Researcher: The target is a thioredoxin-like fold domain-containing protein from Chloroflexota.

Target sequence: MEVQVLGPSCANCLKLEMLVMETLTELGLRDARVGKITTPREMEHLMAGDPPGLLINGQLVWSGGKELPAKVQIAEWIRETTATPV

Starting minibinder sequence: SSEEFEAALAAERNPIMAQGARRFVSSLREFLKNNPDDREEARELAREMREMLKKHLSPRSIRLLRRQFKEILQ

The two are predicted to dock like this:
Amino acid sequence: MEVQVLGPSCANCLKLEMLVMETLTELGLRDARVGKITTPREMEHLMAGDPPGLLINGQLVWSGGKELPAKVQIAEWIRETTATPV
Amino acid sequence: SSEEFEAALAAERNPIMAQGARRFVSSLREFLKNNPDDREEARELAREMREMLKKHLSPRSIRLLRRQFKEILQ
Repeated sequence: MEVQVLGPSCANCLKLEMLVMETLTELGLRDARVGKITTPREMEHLMAGDPPGLLINGQLVWSGGKELPAKVQIAEWIRETTATPV
Repeated sequence: SSEEFEAALAAERNPIMAQGARRFVSSLREFLKNNPDDREEARELAREMREMLKKHLSPRSIRLLRRQFKEILQ
């Protein structure tokens, strides 16, 4: 499983990374990879809104600028994405 | 030193948090490069990063991380 945070090194992007890492640790997903996408070209192709963005296994599950998702919400997105057949 | 920091992280049992610590050093450095007037925000971010990682990493790793952040924040 791969979780990627899209955005520059801004405060909200860094806070989202922290939330993602804690959520994955609490779920016991030790083999998950956490990535960061900062390239403007890639962000334009992957995001429909403002940074930060959150990709789980290539699916954009959240993007927005003002409020970061809670860990509970991130956990639900991880479960929903993991439950979908590939 | 950076080598000591990497060695401490390589010994950590939580690979997600060990990689997170490594990324946060780079990210804090980049944040200040892009936002040179936001030194107080950078200190707050570094404190938040340390407090989160402290729950998951060894005291040695946290001590070395703090040194990395101190060098960046001067």

Modeller: Every structure and outcome here is a computed prediction, with none measured in an experiment.

Researcher: The binder's Arg23 hydrogen-bonds to the target's Val34 backbone, and its Phe31 touches target Cys10. Is Arg23Met with Phe31Tyr predicted to improve on the start?

Modeller: Yes, greatly, and it becomes the baseline. Met23 lies against the target's Glu17, Val34 and Gly35, while Tyr31 reaches both Cys10 and Ala11. Binder Ser26 and Ser27 gain hydrogen bonds to target Lys36 and Glu17, respectively. Methionine may fit better between the target's helix and strand, though the credit belongs to the pair.

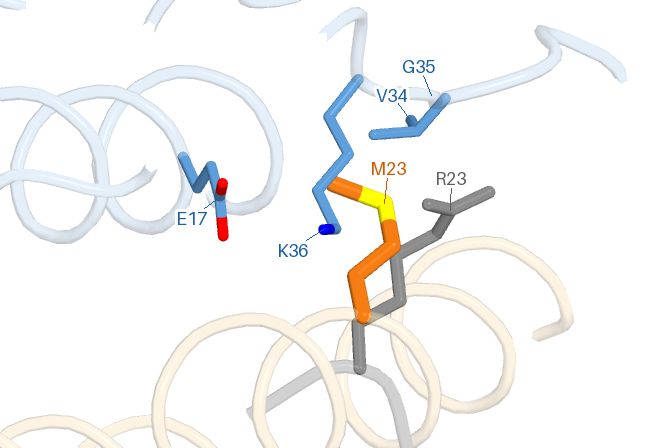
Arg23Met beside target Glu17, Val34, Gly35 and Lys36, with the old side chain gray, the new one orange and target residues blue. Here and below, any dashes link polar atoms that lie close in one sampled model; the text follows the consensus of the predictions, so the two can differ.

Researcher: In the binder's third helix, Glu41 grazes target Ala11, Leu45 meets target Ala11, Leu14 and Lys15, and Met52 covers target Met18, Met21 and Glu22. Do Glu41Tyr, Leu45Gln and Met52Asn together favour or disfavour predicted binding?

Modeller: They disfavour it, so the baseline stays. Tyr41 and Asn52 hydrogen-bond to the target's Ala11 backbone and Glu22, respectively, but position 52 leaves both target methionines and Gln45 keeps only Leu14. The new bonds probably cannot repay the lost hydrophobic contact.

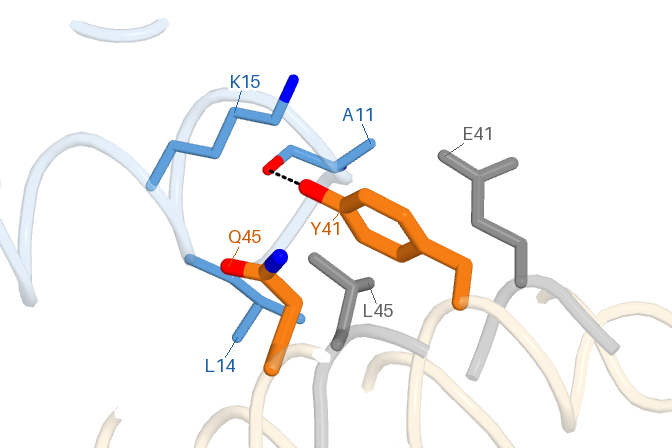
Leu45Gln and Glu41Tyr beside target Ala11, Leu14 and Lys15.

Researcher: Binder Met23 touches target Glu17, Val34 and Gly35, and binder Phe24 touches target Glu17, Met18 and Met21. Is Met23Phe with Phe24Trp predicted to strengthen or weaken binding?

Modeller: To weaken it sharply. Both rings find contacts, and Trp24 hydrogen-bonds to target Glu17, but the binder's Ser26 loses its bond and its Met17 and Leu45 lose some packing. The extra bulk may disturb the surrounding fit.

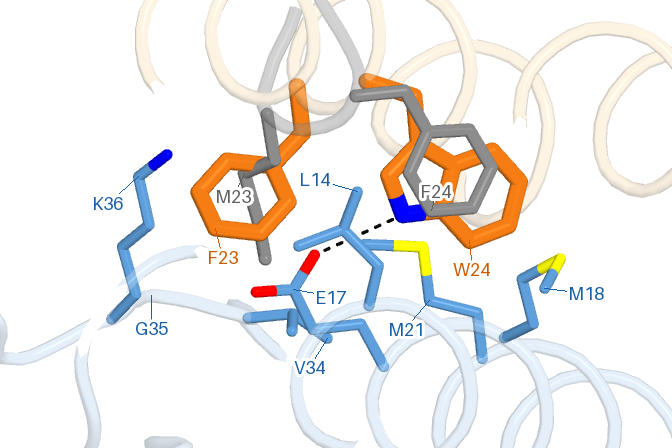
Met23Phe and Phe24Trp among target residues including Glu17, Met18, Met21 and Lys36.

Researcher: Binder Ser26 bonds to target Lys36, while binder Met52 rests on target Met18, Met21 and Glu22. Is Ser26Tyr with Met52Glu a predicted improvement?

Modeller: No, a large step backward. Tyr26 touches Lys36 without the hydrogen bond, and Glu52 loses Met21 while bringing negative charge close to Glu22. Repulsion and the missing bond could both contribute.

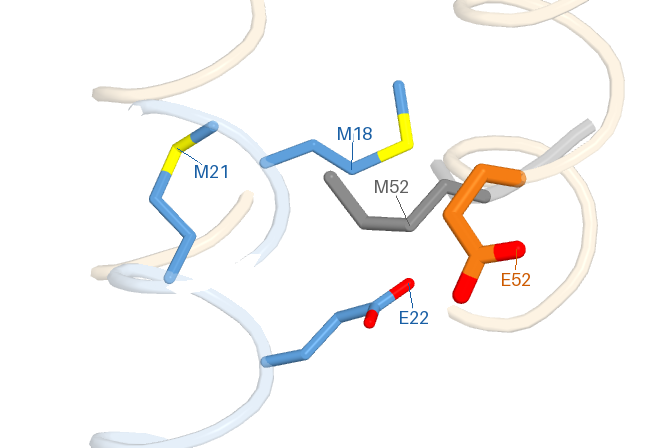
Met52Glu beside target Met18, Met21 and Glu22.

Researcher: The binder's Glu48 leans on target Met18. Does Glu48Met favour or disfavour modelled binding?

Modeller: It favours it, and this variant becomes the baseline. Met48 still touches Met18, while contacts shift elsewhere, including a new hydrogen bond from binder Gln19 to the target's Val34 backbone. The likely benefit is removing a charge from beside a hydrophobic side chain.

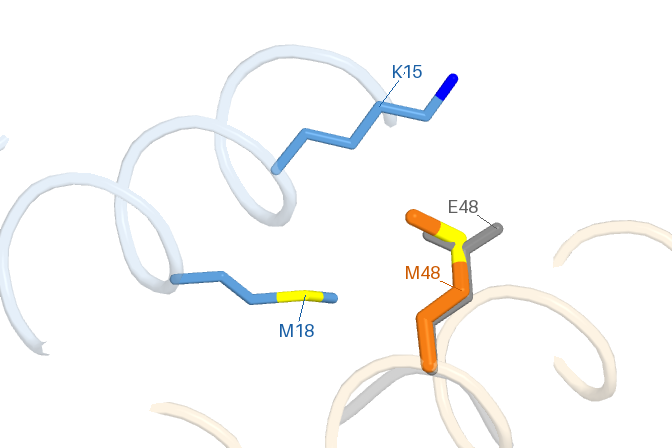
Glu48Met beside target Lys15 and Met18.

Researcher: Binder Leu28 sits against target Leu14. Is Leu28Arg expected to strengthen or weaken binding?

Modeller: To weaken it greatly. Arg28 finds no lasting contact with the target, and binder Gln19 loses its bond. A long, charged side chain seems a poor substitute where two leucines meet.

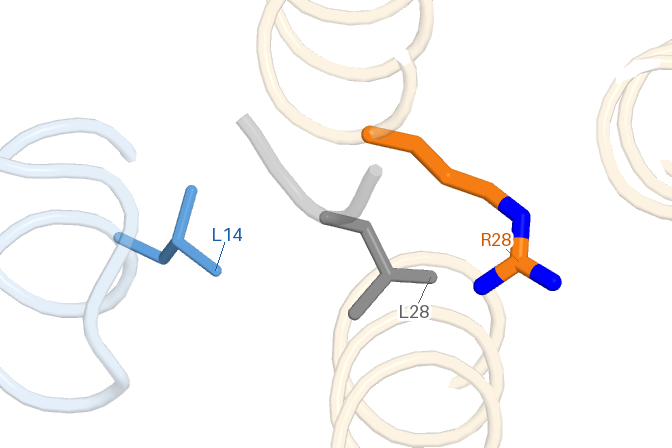
Leu28Arg beside target Leu14.

Researcher: Binder Glu41 only brushes target Ala11 and Lys15, whereas binder Leu45 rests on both and on target Leu14. Is Glu41Met with Leu45Gln predicted to improve on the baseline?

Modeller: No, it is much worse. Met41 makes no stable contact, and Gln45 keeps Leu14 but trades Ala11 and Lys15 for a hydrogen bond to the target's Ser9 backbone. Both variants containing Gln45 fall behind, suggesting that leucine suits this spot, although neither isolates the mutation.

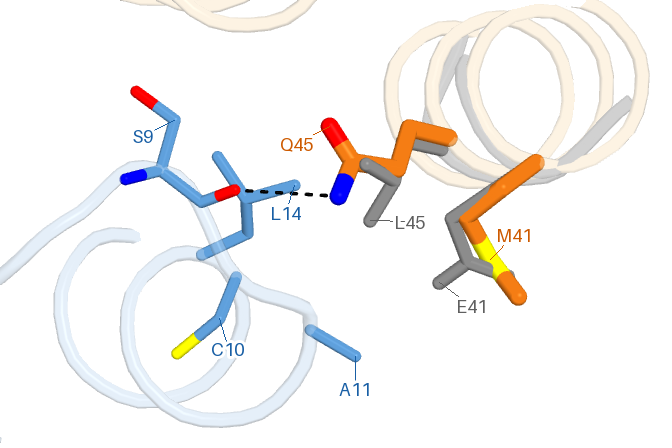
Leu45Gln and Glu41Met near target Ser9, Cys10, Ala11 and Leu14, with the old binder laid onto the new pose.

Researcher: Binder Gln19 bonds to the target's Val34 backbone, Tyr31 touches target Cys10 and Ala11, and Met49 touches target Met18 and Met21. Do Gln19Pro, Tyr31Phe and Met49Ala favour or disfavour predicted binding?

Modeller: They favour it, and all three enter the baseline. The restored Phe31 adds target Leu14 to its contacts, while Pro19 and Ala49 only skim Val34 and Met18, respectively. Phenylalanine may suit that nonpolar patch, but with two positions losing contact, the structure does not fully explain the gain.

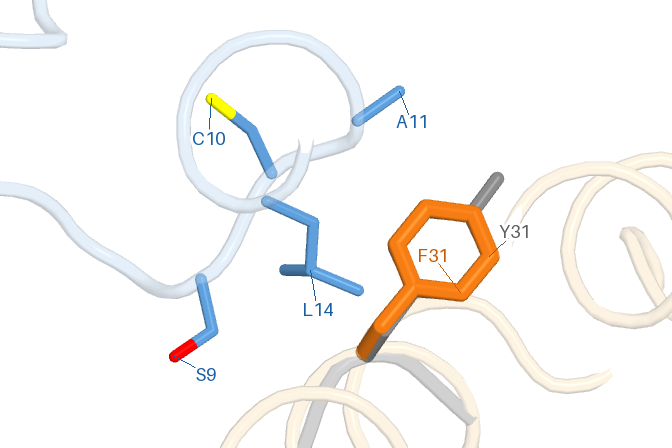
Tyr31Phe beside target Ser9, Cys10, Ala11 and Leu14.

Researcher: Binder Ser26 still hydrogen-bonds to target Lys36. Is Ser26Trp predicted to strengthen or weaken binding?

Modeller: To weaken it. Trp26 lies against the target's Lys36 and Thr38 without that bond, and binder Glu30 loses its links to target Ser9 and Lys36. As with tyrosine, a large ring appears to be a poor trade for serine's polar contact.

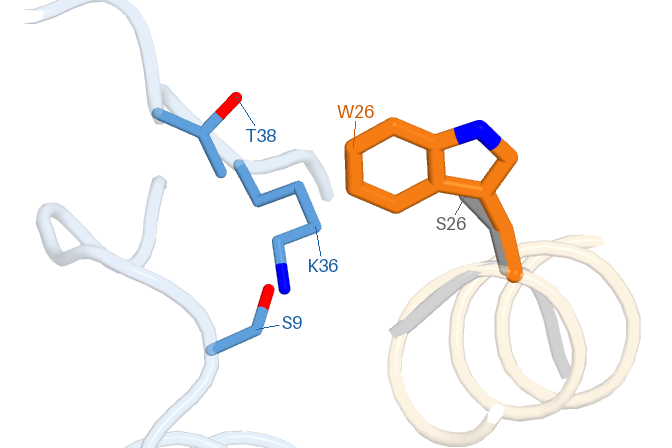
Ser26Trp beside target Ser9, Lys36 and Thr38.

Researcher: Binder Met48 now touches target Lys15 and Met18. Is Met48Gln a predicted improvement?

Modeller: No, it is roughly equal, so Met48 stays. Gln48 keeps Met18 and lets go of Lys15. Since neutral glutamine serves about as well, the earlier gain here probably owes more to losing glutamate's charge than to methionine itself.

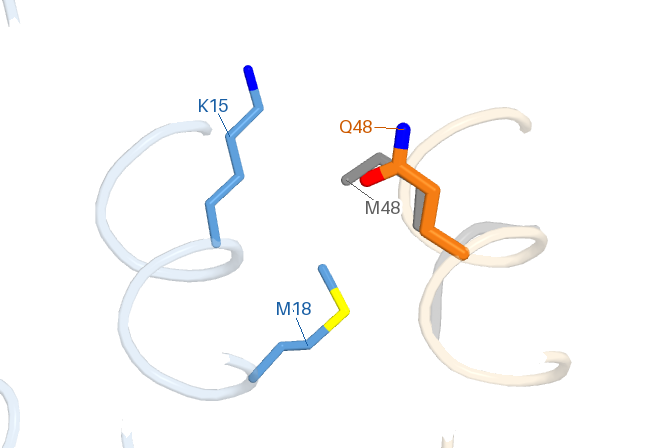
Met48Gln beside target Lys15 and Met18.

Researcher: Binder Ser27 touches the target's Leu14 and hydrogen-bonds to its Glu17 and Lys36. Does Ser27Asp favour or disfavour computed binding?

Modeller: It strongly disfavours it. Asp27 forms a salt bridge with Lys36 but sits close to the negative Glu17, and the binder's Ser26 and Glu30 lose hydrogen bonds. A hydroxyl can both donate and accept such bonds, which probably suits a site between opposite charges.

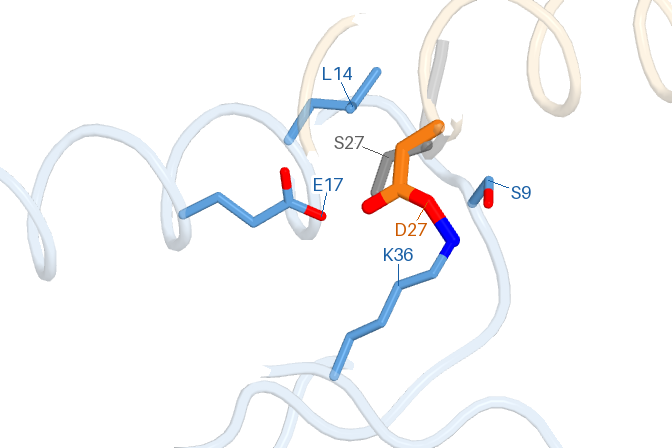
Ser27Asp beside target Ser9, Leu14, Glu17 and Lys36.

Researcher: The binder's loop residue Arg13 grazes target Arg30. In its second helix, Ile16 meets target Met21, Leu24 and Ala32, and Pro19 skims target Val34. Are Arg13Asp, Ile16Tyr and Pro19Ile predicted to improve on the baseline?

Modeller: No, they are a large step backward. Asp13 bonds through its backbone to Arg30, Tyr16 bonds to the target backbone at Asp31 and Ala32, and Ile19 settles against Val34. These added contacts do not explain the result, though binder positions 16 and 52 both lose target Met21, which may matter.

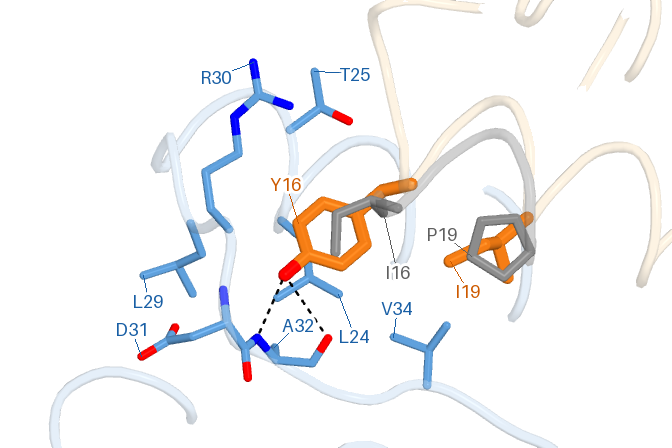
Ile16Tyr and Pro19Ile among target residues including Leu24, Arg30, Asp31, Ala32 and Val34.

Researcher: On the binder, Pro15 touches target Arg30, Met48 touches target Lys15 and Met18, and Met52 spans target Met18, Met21 and Glu22. Are Pro15Ser, Met48Gln and Met52Leu predicted to strengthen or weaken binding?

Modeller: Neither; predicted binding stays about the same, and the baseline stands. Ser15 bonds to the Arg30 backbone, Gln48 keeps Met18, and Leu52 keeps Met18 and Glu22. Binder Leu53 picks up Met21, so the target's methionines plausibly remain well covered.

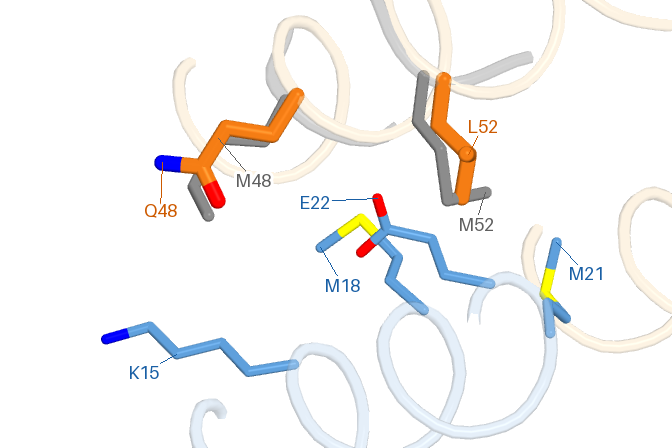
Met52Leu and Met48Gln beside target Lys15, Met18, Met21 and Glu22.

Researcher: Binder Ser27 bridges target Glu17 and Lys36, and binder Met52 still spans target Met18, Met21 and Glu22. Is Ser27Ile with Met52Thr a predicted improvement?

Modeller: No, it is far worse. Ile27 touches the target's Ser9, Leu14 and Lys36, but its side chain cannot hydrogen-bond, and Thr52 loses Met21. Binder Ser26 and Leu28 also lose contacts, as with Asp27. The missing serine is a likely cause, though threonine may contribute.

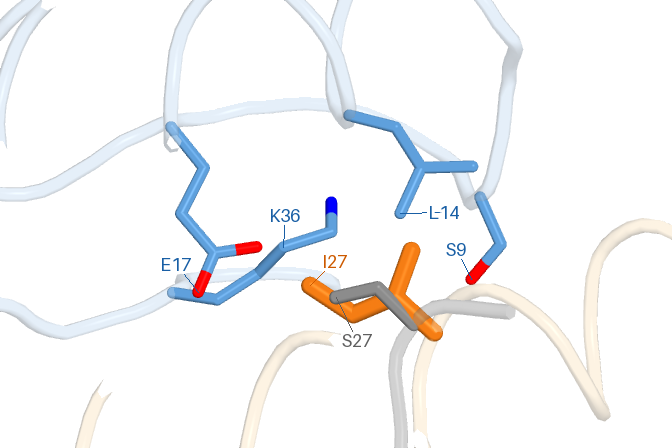
Ser27Ile beside target Ser9, Leu14, Glu17 and Lys36.

Researcher: On the binder, Met17 touches target Met21 and Thr25, Leu28 touches target Leu14, and Glu30 has a hydrogen bond to target Ser9 and a salt bridge to target Lys36. Do Met17Ile, Leu28Asn and Glu30Thr favour or disfavour predicted binding?

Modeller: They disfavour it heavily. Ile17 keeps only Met21, Asn28 hardly reaches Leu14, and Thr30 touches Ser9 with neither polar link. Uncovering Leu14 echoes Leu28Arg, but any of the three could be costly.

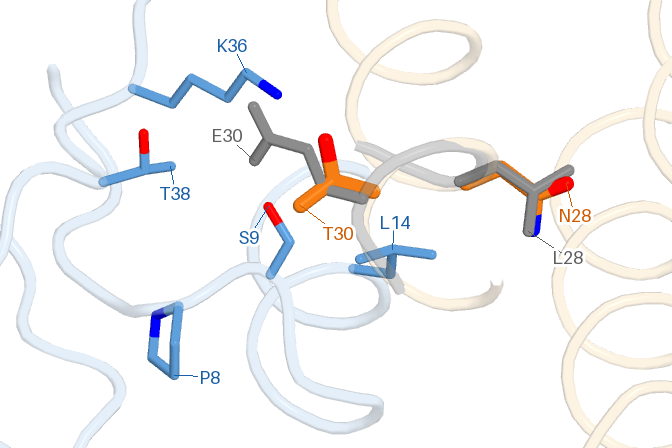
Glu30Thr and Leu28Asn near target Pro8, Ser9, Leu14, Lys36 and Thr38.

Researcher: With binder Glu30 linking target Ser9 and Lys36, is Glu30Asn alone expected to strengthen or weaken binding?

Modeller: Neither, it seems, so Glu30 stays. Asn30 keeps the Ser9 hydrogen bond, while the salt bridge and binder Ser27's bond to Lys36 disappear. The charge at position 30 therefore looks dispensable.

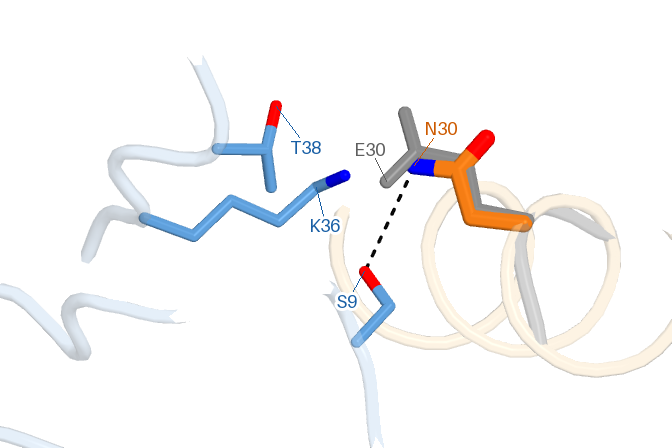
Glu30Asn beside target Ser9, Lys36 and Thr38.

Researcher: Which design is best overall?

Modeller: The baseline carrying Gln19Pro, Arg23Met, Glu48Met and Met49Ala, with position 31 back to phenylalanine. It is predicted to be far better than the start, with a confidently modelled interface.

Its sequence: SSEEFEAALAAERNPIMAPGARMFVSSLREFLKNNPDDREEARELARMAREMLKKHLSPRSIRLLRRQFKEILQ

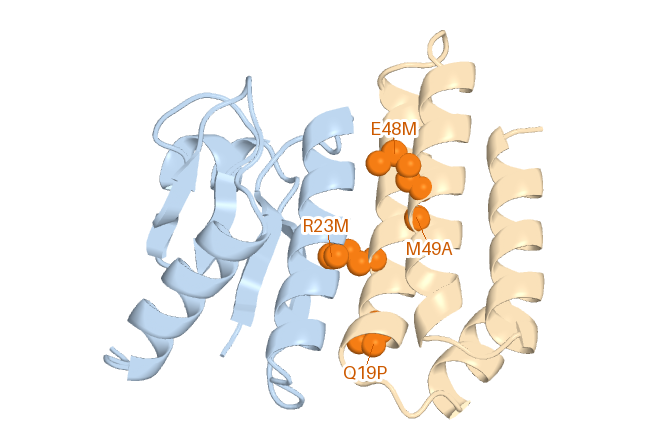
The final complex, with the target pale blue, the binder pale orange and side chains that differ from the start as orange spheres.

Researcher: What does this target want from a binder?

Modeller: The predictions favour hydrophobic cover along the target helix bearing Ala11, Leu14, Met18 and Met21. The binder supplies it with Ile16, Met17, Phe24, Leu28 and Phe31 from its second helix, and Leu45 and Met52 from its third. Leucine appears tolerable at binder position 52, position 48 does best uncharged, as methionine or glutamine, and a flexible methionine at 23 reaches the target's strand.

Beside that patch, the predictions favour small polar residues: binder Ser26 facing target Lys36, and binder Ser27 between target Glu17 and Lys36. At binder position 30, either glutamate or asparagine provides the hydrogen bond to target Ser9.

They argue against charge at binder positions 27 and 28 and large rings at 26. Less certainly, since these mutations come in combinations, they also discourage bulkier rings at 16, 23 and 24 and polar residues at 45 and 52. New hydrogen bonds seldom appear to make up for disturbing the hydrophobic cover.